Reading the interface of a minibinder against dUTP diphosphatase

The surface covered on dUTP diphosphatase was a largely nonpolar stretch of strands and loops, with a helical phenylalanine to one side and an arginine and an aspartate along one edge. An 89-residue minibinder lay across it using its first two helices. Every structure and outcome here came from computational prediction, and none was measured in a lab.

Target sequence: MIVTNVKYFDEKMPKLEKKPHGDWIDVRAASISINGEKFDWLIDDEGKYYVPYFAGQFLLIGLGIAIQCPDRHEAHVAPRSSTFKNYGLIQTNSVGVIDWSYRGNNDQWFSPMLAMRDGRIEKYDRIAQFRFVEKMPRLSIKECVEFVDSVDRGGYGSTGVK

Starting binder sequence: GREERKRRIIRKFAERMAEVLEEFPDFMQFLSPIAEFFELFIDILYGDGSLEDLKEFLSEFFGDDEEGRELFEKFLEIAEEMLEEAENS

Here is the predicted structure of the unmutated complex.
């Protein structure tokens, strides 16, 4: 069993949970900055802490954790499948990569988001997810003119770059 | 004033882009380009850049990537409409 060390910047936030049937671990919103300015949590009529936002704003969401990735691993942070539907947020770096060397006591994880709709984040909402990924093995890259004894797979479109 | 007006335009553009994204369920493969397109729109609204910069995104989807091209063609159409409205008011 591989052990990873987690530091929580907020003692009250729910702790990380690895579920038996999933490779991704949910992470929660612990702080919100909008266009470079940190915002305090507001309290609604039900006692819920939240920060509202408007379409067009850039959010930096503090995830309230720092993790020392296991040896030969890095972490990938992605939005949850429901993030856009529930919050109108898109993660602006597509996938956040937490390098193995990002392992200091103050190396908190963040998720950068763009608001495409008005909405709000409640404190500790599960807003993103991560998994550990093994580092690439040692490789030797060799040029060839053509592949031998191969059959084209077909059926793919390309992203197309000029 | 002028800042409040620009914030309203930026908000509206984001909302119209969101409506388009609902039609493209696989949009998550384009998150970084979408954010970049949006930032360029803001730059143009503030006088830094041109519509040609937005049109360059279409060249990134040359060939068989029709989903990406269709998505950004819709964004470009919205951007053109809104920049034209901003000039006329």
């Amino acid at each position: 069993m591989i052990v990873t060390n987690v530091k929580y910047f907020d003692e009250k936030m729910p702790k990380l949970e690895k579920k038996p049937h999933g490779d991704w671990i949910d992470v929660r919103a612990a702080s919100i900055s909008i266009n470079g300015e940190k915002f305090d949590w507001l309290i609604d009529d039900e006692g819920k802490y939240y920060v509202p936002y408007f379409a067009g704003q850039f959010l930096l969401i503090g995830l309230g954790i720092a993790i020392q990735c296991p040896d030969r691993h890095e972490a990938h942070v992605a939005p949850r499948s429901s993030t856009f539907k529930n919050y109108g947020l898109i993660q602006t770096n597509s996938v956040g990569v937490i390098d193995w060397s990002y392992r200091g006591n103050n190396d908190q994880w963040f998720s950068p988001m763009l608001a495409m709709r008005d909405g709000r984040i409640e404190k500790y909402d599960r807003i993103a997810q991560f998994r550990f990924v093994e580092k690439m093995p040692r490789l030797s890259i060799k040029e060839c003119v053509e592949f031998v004894d191969s059959v084209d797979r077909g059926g793919y479109g390309s992203t197309g770059v000029k | 004033g002028r800042e409040e007006r620009k914030r309203r335009i930026i908000r509206k553009f984001a909302e119209r882009m969101a409506e388009v994204l609902e039609e493209f369920p696989d949009f998550m493969q384009f998150l970084s380009p979408i954010a970049e397109f949006f930032e360029l729109f803001i730059d143009i609204l503030y006088g830094d850049g041109s519509l040609e910069d937005l049109k360059e995104f279409l060249s990134e989807f040359f060939g068989d990537d029709e989903e990406g091209r269709e998505l950004f063609e819709k964004f470009l159409e919205i951007a053109e409409e809104m920049l034209e409205e901003a000039e006329n008011s």

Binder helix 1 ran along the target's Ala55, Met116, Arg117 and Asp118 and reached Phe84. Helix 2 covered the target's Phe84, Pro79, Ile90, Thr92, Ser94, Gly56, Phe58 and Leu114. Substitutions below are always in the binder, and each design was compared with the parent, meaning the best design up to then.

With Phe27→Gly + Phe38→Asn, predicted affinity fell sharply, and the starting design remained the parent. Phe27 had rested against the target's Phe84, whereas glycine made no lasting contact. Phe38 had covered the target's Gly56, Phe58 and Leu114, and asparagine kept only Leu114. Other helix 2 contacts, with the target's Pro79, Ser94 and Phe58, also disappeared. Removing two rings probably left nonpolar surface poorly covered, though their separate shares are unknown.

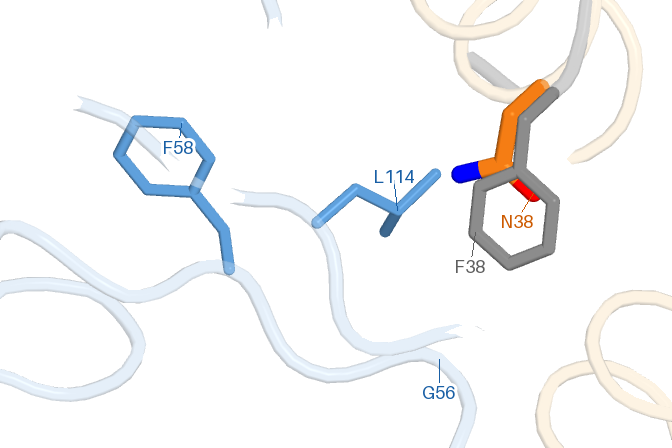
Phe38→Asn beside target Gly56, Phe58 and Leu114, with the old side chain gray, the new one orange and target residues blue. Dashes in these pictures mark polar contacts in a single prediction; the text goes by what most predictions agree on, which may be fewer bonds.

Glu15→Gln + Asp43→Ala was predicted to be beneficial, and this design became the parent. Glu15 had touched the target's Ala55 while holding its negative charge near Asp118. Glutamine, similar in shape but uncharged, kept the contact without the repulsion. Position 43 had no stable target contact in either form, while binder Ala18 newly reached the target's Phe84. Charge relief is a plausible explanation, but neither substitution was tested alone.

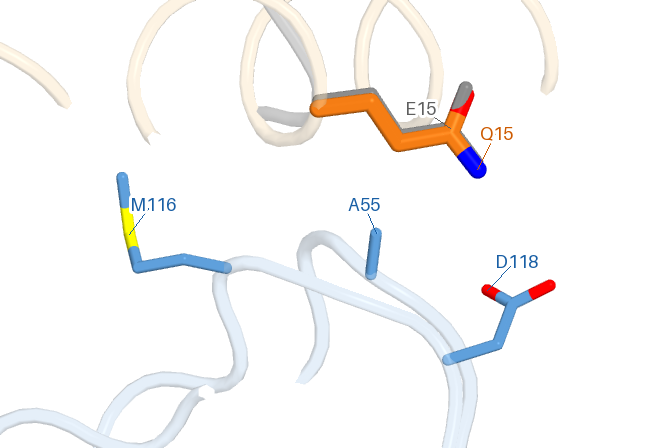
Glu15→Gln with target Ala55, Met116 and Asp118.

Ala18→Thr brought a large fall in predicted affinity and was discarded. In the parent, this helix 1 alanine fitted against the target's Phe84, Met116 and Arg117. Threonine retained only Phe84, and binder Arg11 and Ala14 lost their contacts with the target's Phe54 and Ala55, respectively. Contacts along helix 2 shifted too. The branched side chain probably needed more room than was available and disturbed how the helices sat.

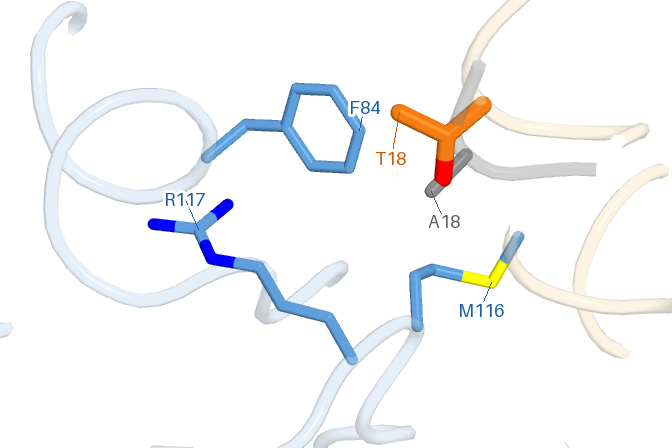
Ala18→Thr with target Phe84, Met116 and Arg117.

For Ala18→Gly, predicted affinity rose, so glycine joined Gln15 and Ala43 in the new parent. Glycine only grazed the target's Phe84 and Met116, and binder Ala14 lost its contact with Met116, so added contacts did not explain the gain. Glycine usually costs some helix stability, but taken with the threonine result, this suggested a spot so tight that even a methyl group was a burden.

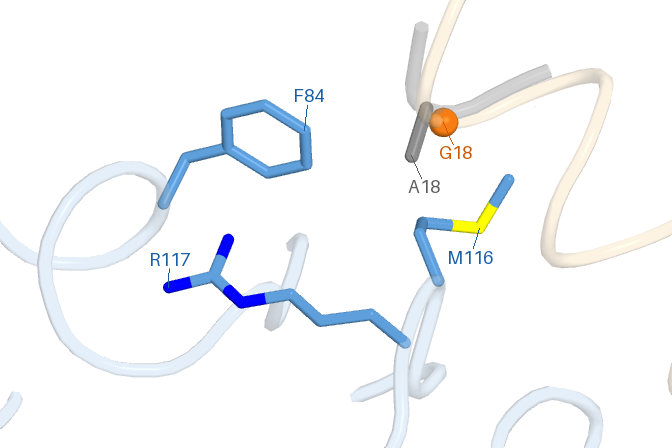
Ala18→Gly with target Phe84, Met116 and Arg117.

Phe27→Tyr + Ser32→Asn was predicted to be neutral, leaving the parent in place. Tyrosine met the target's Phe84 as phenylalanine had. Asn32 preserved the backbone hydrogen bond to the target's Ser94 and added a hydrogen bond to the backbone of Thr92. An extra bond need not pay, since polar groups give up bonds to water to form it.

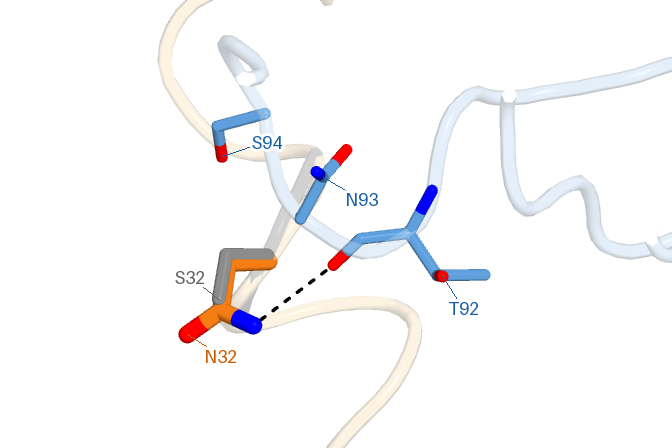
Ser32→Asn with target Thr92, Asn93 and Ser94.

Leu31→Glu left predicted affinity about level and was not adopted. Leucine had sat against the target's Pro79, Ile90 and Ser94 from helix 2. Glutamate kept Ile90, reached Gln91 and hydrogen-bonded to its backbone. Binder Phe27 gained contact with Ile90, while Ser32 lost its backbone bond to Ser94. The new interactions may have roughly repaid the lost ones.

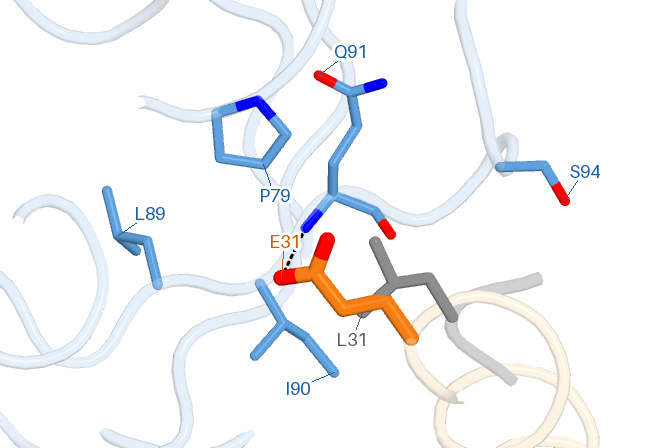
Leu31→Glu with target Pro79, Ile90, Gln91 and Ser94.

Glu39→Gln also made no appreciable difference to predicted affinity, and the parent kept its glutamate. Both side chains lay against the target's Phe58 from helix 2. They have the same length and similar shape, so the negative charge seemed unimportant to this contact.

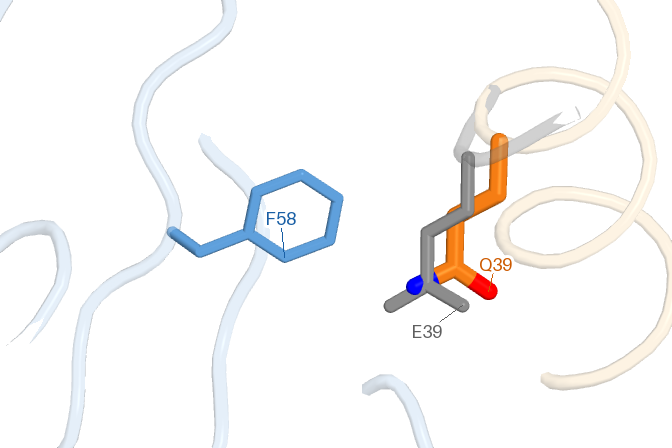
Glu39→Gln with target Phe58.

Arg11→Ile was predicted to be deleterious and was dropped. From helix 1, arginine had lain against the target's Phe54 and Ala55 and formed a salt bridge with Asp118. Isoleucine merely brushed Ala55. Arginine offers a long nonpolar stem with a charged tip, and the shorter, uncharged replacement apparently did neither job.

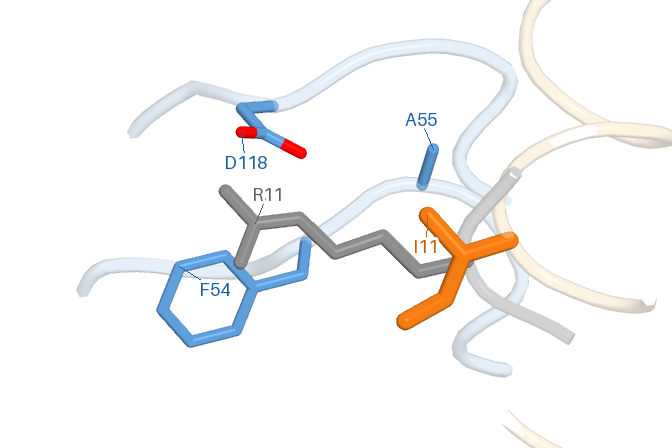
Arg11→Ile with target Phe54, Ala55 and Asp118.

With Gln15→Leu, predicted affinity held steady, and the parent was unchanged. Leucine kept glutamine's contact with the target's Ala55 and added Arg117, while binder Arg11 lost touch with Phe54. Two quite different uncharged residues thus served equally well near the target's Asp118, consistent with the earlier idea that shedding the negative charge had helped.

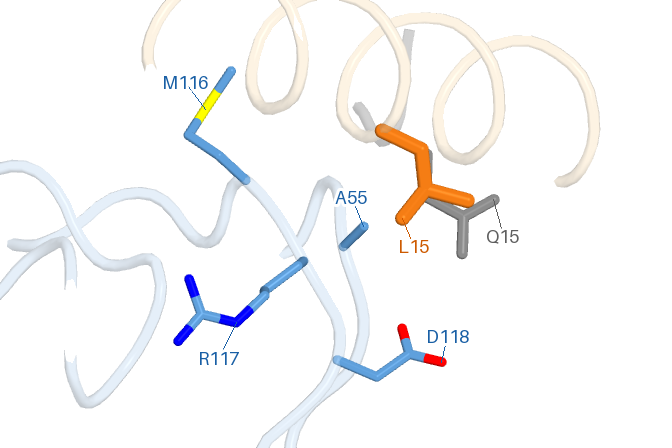
Gln15→Leu with target Ala55, Met116, Arg117 and Asp118.

Ser32→His came out neutral in the prediction and was not carried forward. Like asparagine before it, histidine added a hydrogen bond to the backbone of the target's Thr92 and preserved the backbone bond to Ser94. The position appeared to have room for larger polar residues without rewarding them.

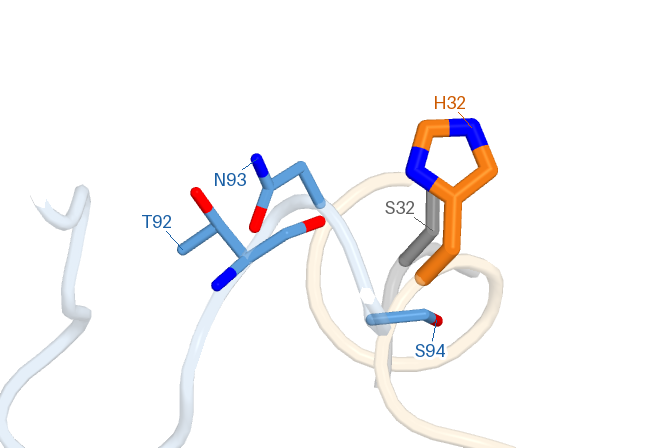
Ser32→His with target Thr92, Asn93 and Ser94.

Phe27→Arg produced essentially no change in predicted affinity, so phenylalanine stayed. Arginine still lay against the target's Phe84. Binder Glu22 gained a contact with that ring, and Leu21 lost one with the target's Met116. Arginine's stem and flat charged group can both sit against an aromatic ring, which may explain why it could stand in here.

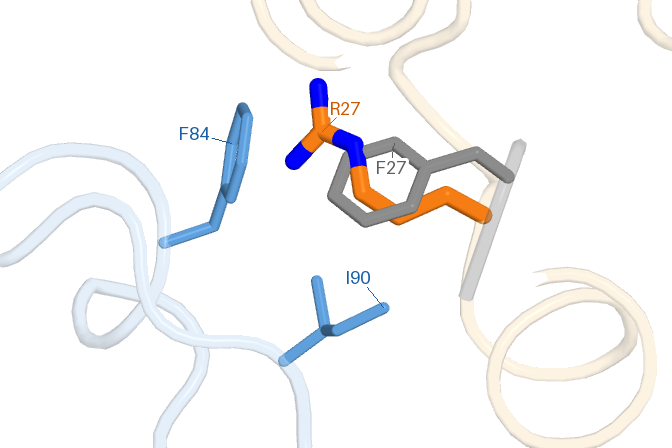
Phe27→Arg with target Phe84 and Ile90.

Predicted affinity fell with Gly18→Ala + Phe30→Tyr, and the pair was set aside. Alanine restored the fuller contacts with the target's Phe84, Met116 and Arg117, but binder Leu21 lost Met116. Position 30, in helix 2, had no consistent target contact with either ring. The result agreed with the earlier direct comparison of alanine and glycine, although the tyrosine could have contributed.

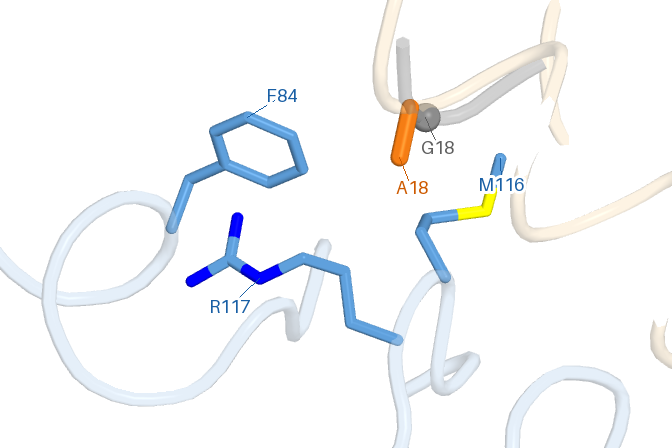
Gly18→Ala with target Phe84, Met116 and Arg117.

Phe27→Trp + Met28→Phe was predicted to be strongly deleterious, and the parent stood. Tryptophan kept the contact with the target's Phe84 and extended to Ile90. Met28 had reached the target's Pro79, but phenylalanine found no stable partner. A rigid ring may have been unable to follow methionine's flexible path, or tryptophan may have been too bulky, and this design could not distinguish the two.

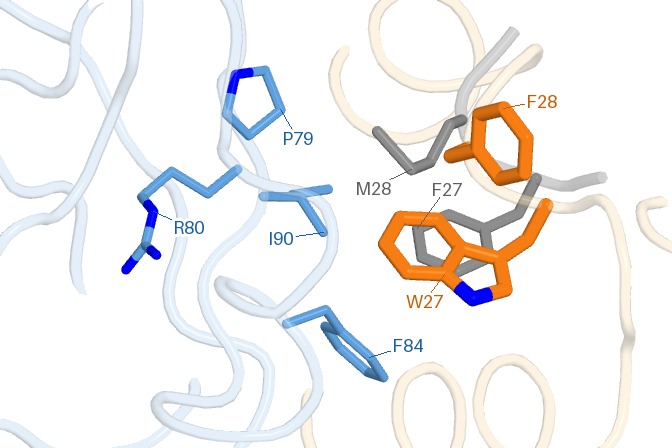
Phe27→Trp + Met28→Phe with target Pro79, Arg80, Phe84 and Ile90.

Gly18→Val + Leu21→Val sent predicted affinity steeply down and was rejected. The variant could not be placed reliably on the target, so its contacts could not be read. In the parent, Gly18 lay close to the target's Phe84 and Met116, and Leu21 leaned on both. Valine is branched like threonine and may have crowded position 18, while at 21 it would have had less reach than leucine.

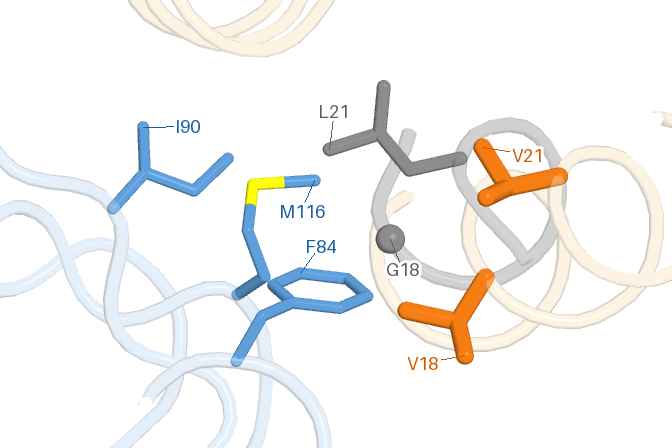
Gly18→Val + Leu21→Val with target Phe84, Ile90 and Met116.

Under Ala14→Leu + Phe38→Leu, predicted affinity dropped heavily, and the parent was retained. Here too the binder's placement was uncertain. Ala14 had sat against the target's Ala55, where leucine might not fit, and Phe38 had spanned the target's Gly56, Phe58 and Leu114, which leucine might cover poorly. Both designs that replaced Phe38 fared badly, but each carried another substitution.

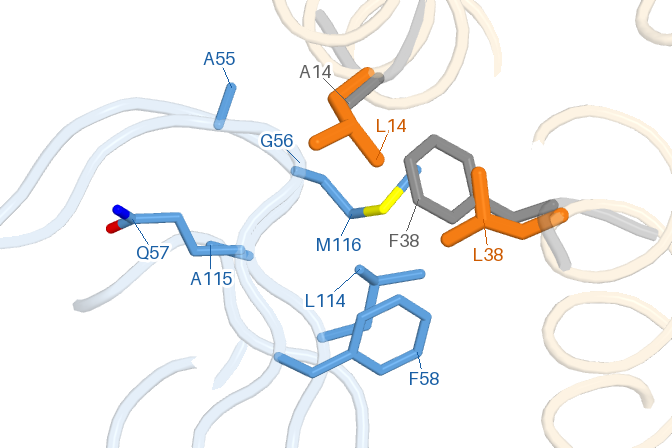
Ala14→Leu + Phe38→Leu laid onto the parent's pose, with target Ala55, Gly56, Phe58, Leu114 and Met116.

The prediction for Leu31→Glu + Glu39→Phe was deleterious, so neither was kept. Glu31 behaved as it had alone, bonding to the backbone of the target's Gln91 while binder Ser32 lost its bond to Ser94. Phe39 made only glancing contact with the target's Phe58, and binder Phe38 lost that partner. Since Glu31 alone had been neutral, the likely cause was Phe39, at least in this combination, perhaps by disturbing its neighbor.

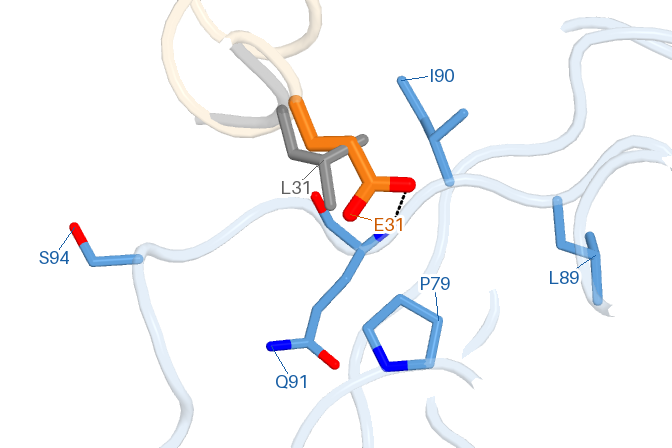
Leu31→Glu with target Pro79, Ile90, Gln91 and Ser94.

Arg11→Val + Leu31→Asn lowered predicted affinity and did not replace the parent. Like isoleucine, valine gave up the target's Phe54 and the Asp118 salt bridge and scarcely reached Ala55. Asn31 traded leucine's close fit for faint contacts around the target's Pro79, Ile90 and Ser94, without the hydrogen bond glutamate had made. Losing arginine might have been enough to explain the fall, so the cost of asparagine remained uncertain.

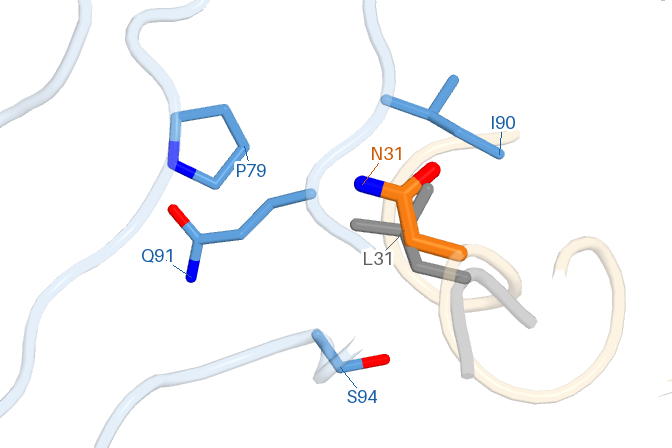
Leu31→Asn with target Pro79, Ile90, Gln91 and Ser94.

The best design overall carried Glu15→Gln + Ala18→Gly + Asp43→Ala. Its predicted affinity was higher than that of the starting design, and its interface was modelled with confidence.

Final binder sequence: GREERKRRIIRKFAQRMGEVLEEFPDFMQFLSPIAEFFELFIAILYGDGSLEDLKEFLSEFFGDDEEGRELFEKFLEIAEEMLEEAENS

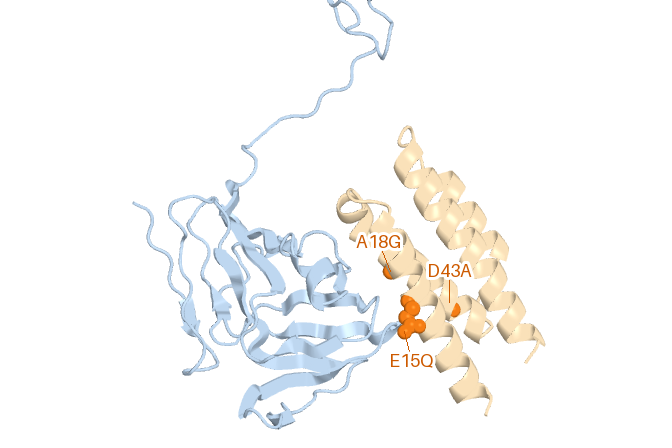
The whole final complex, with the target pale blue, the binder pale orange and side chains that differ from the start as orange spheres.

Along helix 1, the predictions favored arginine at binder position 11 to pair with the target's Asp118, an uncharged residue at 15, and glycine at 18 beside the target's Phe84 and Met116. Along helix 2, they favored keeping Phe38 over the target's Gly56, Phe58 and Leu114. That preference, like those for Ala14, Leu21 and Met28, rested on paired substitutions. Binder Met17, Ile34 and Ala35 added nonpolar contacts but were never varied.

Other binder positions allowed more choice: phenylalanine, tyrosine or arginine at 27, leucine or glutamate at 31, serine, asparagine or histidine at 32, and glutamate or glutamine at 39. The predictions argued against branched residues at 18, short nonpolar ones at 11, and probably a ring at 39 or a negative charge at 15. On this surface they favored preserving the nonpolar cover and the salt bridge while leaving room where helix 1 passed closest, and extra hydrogen bonds alone brought no predicted gain.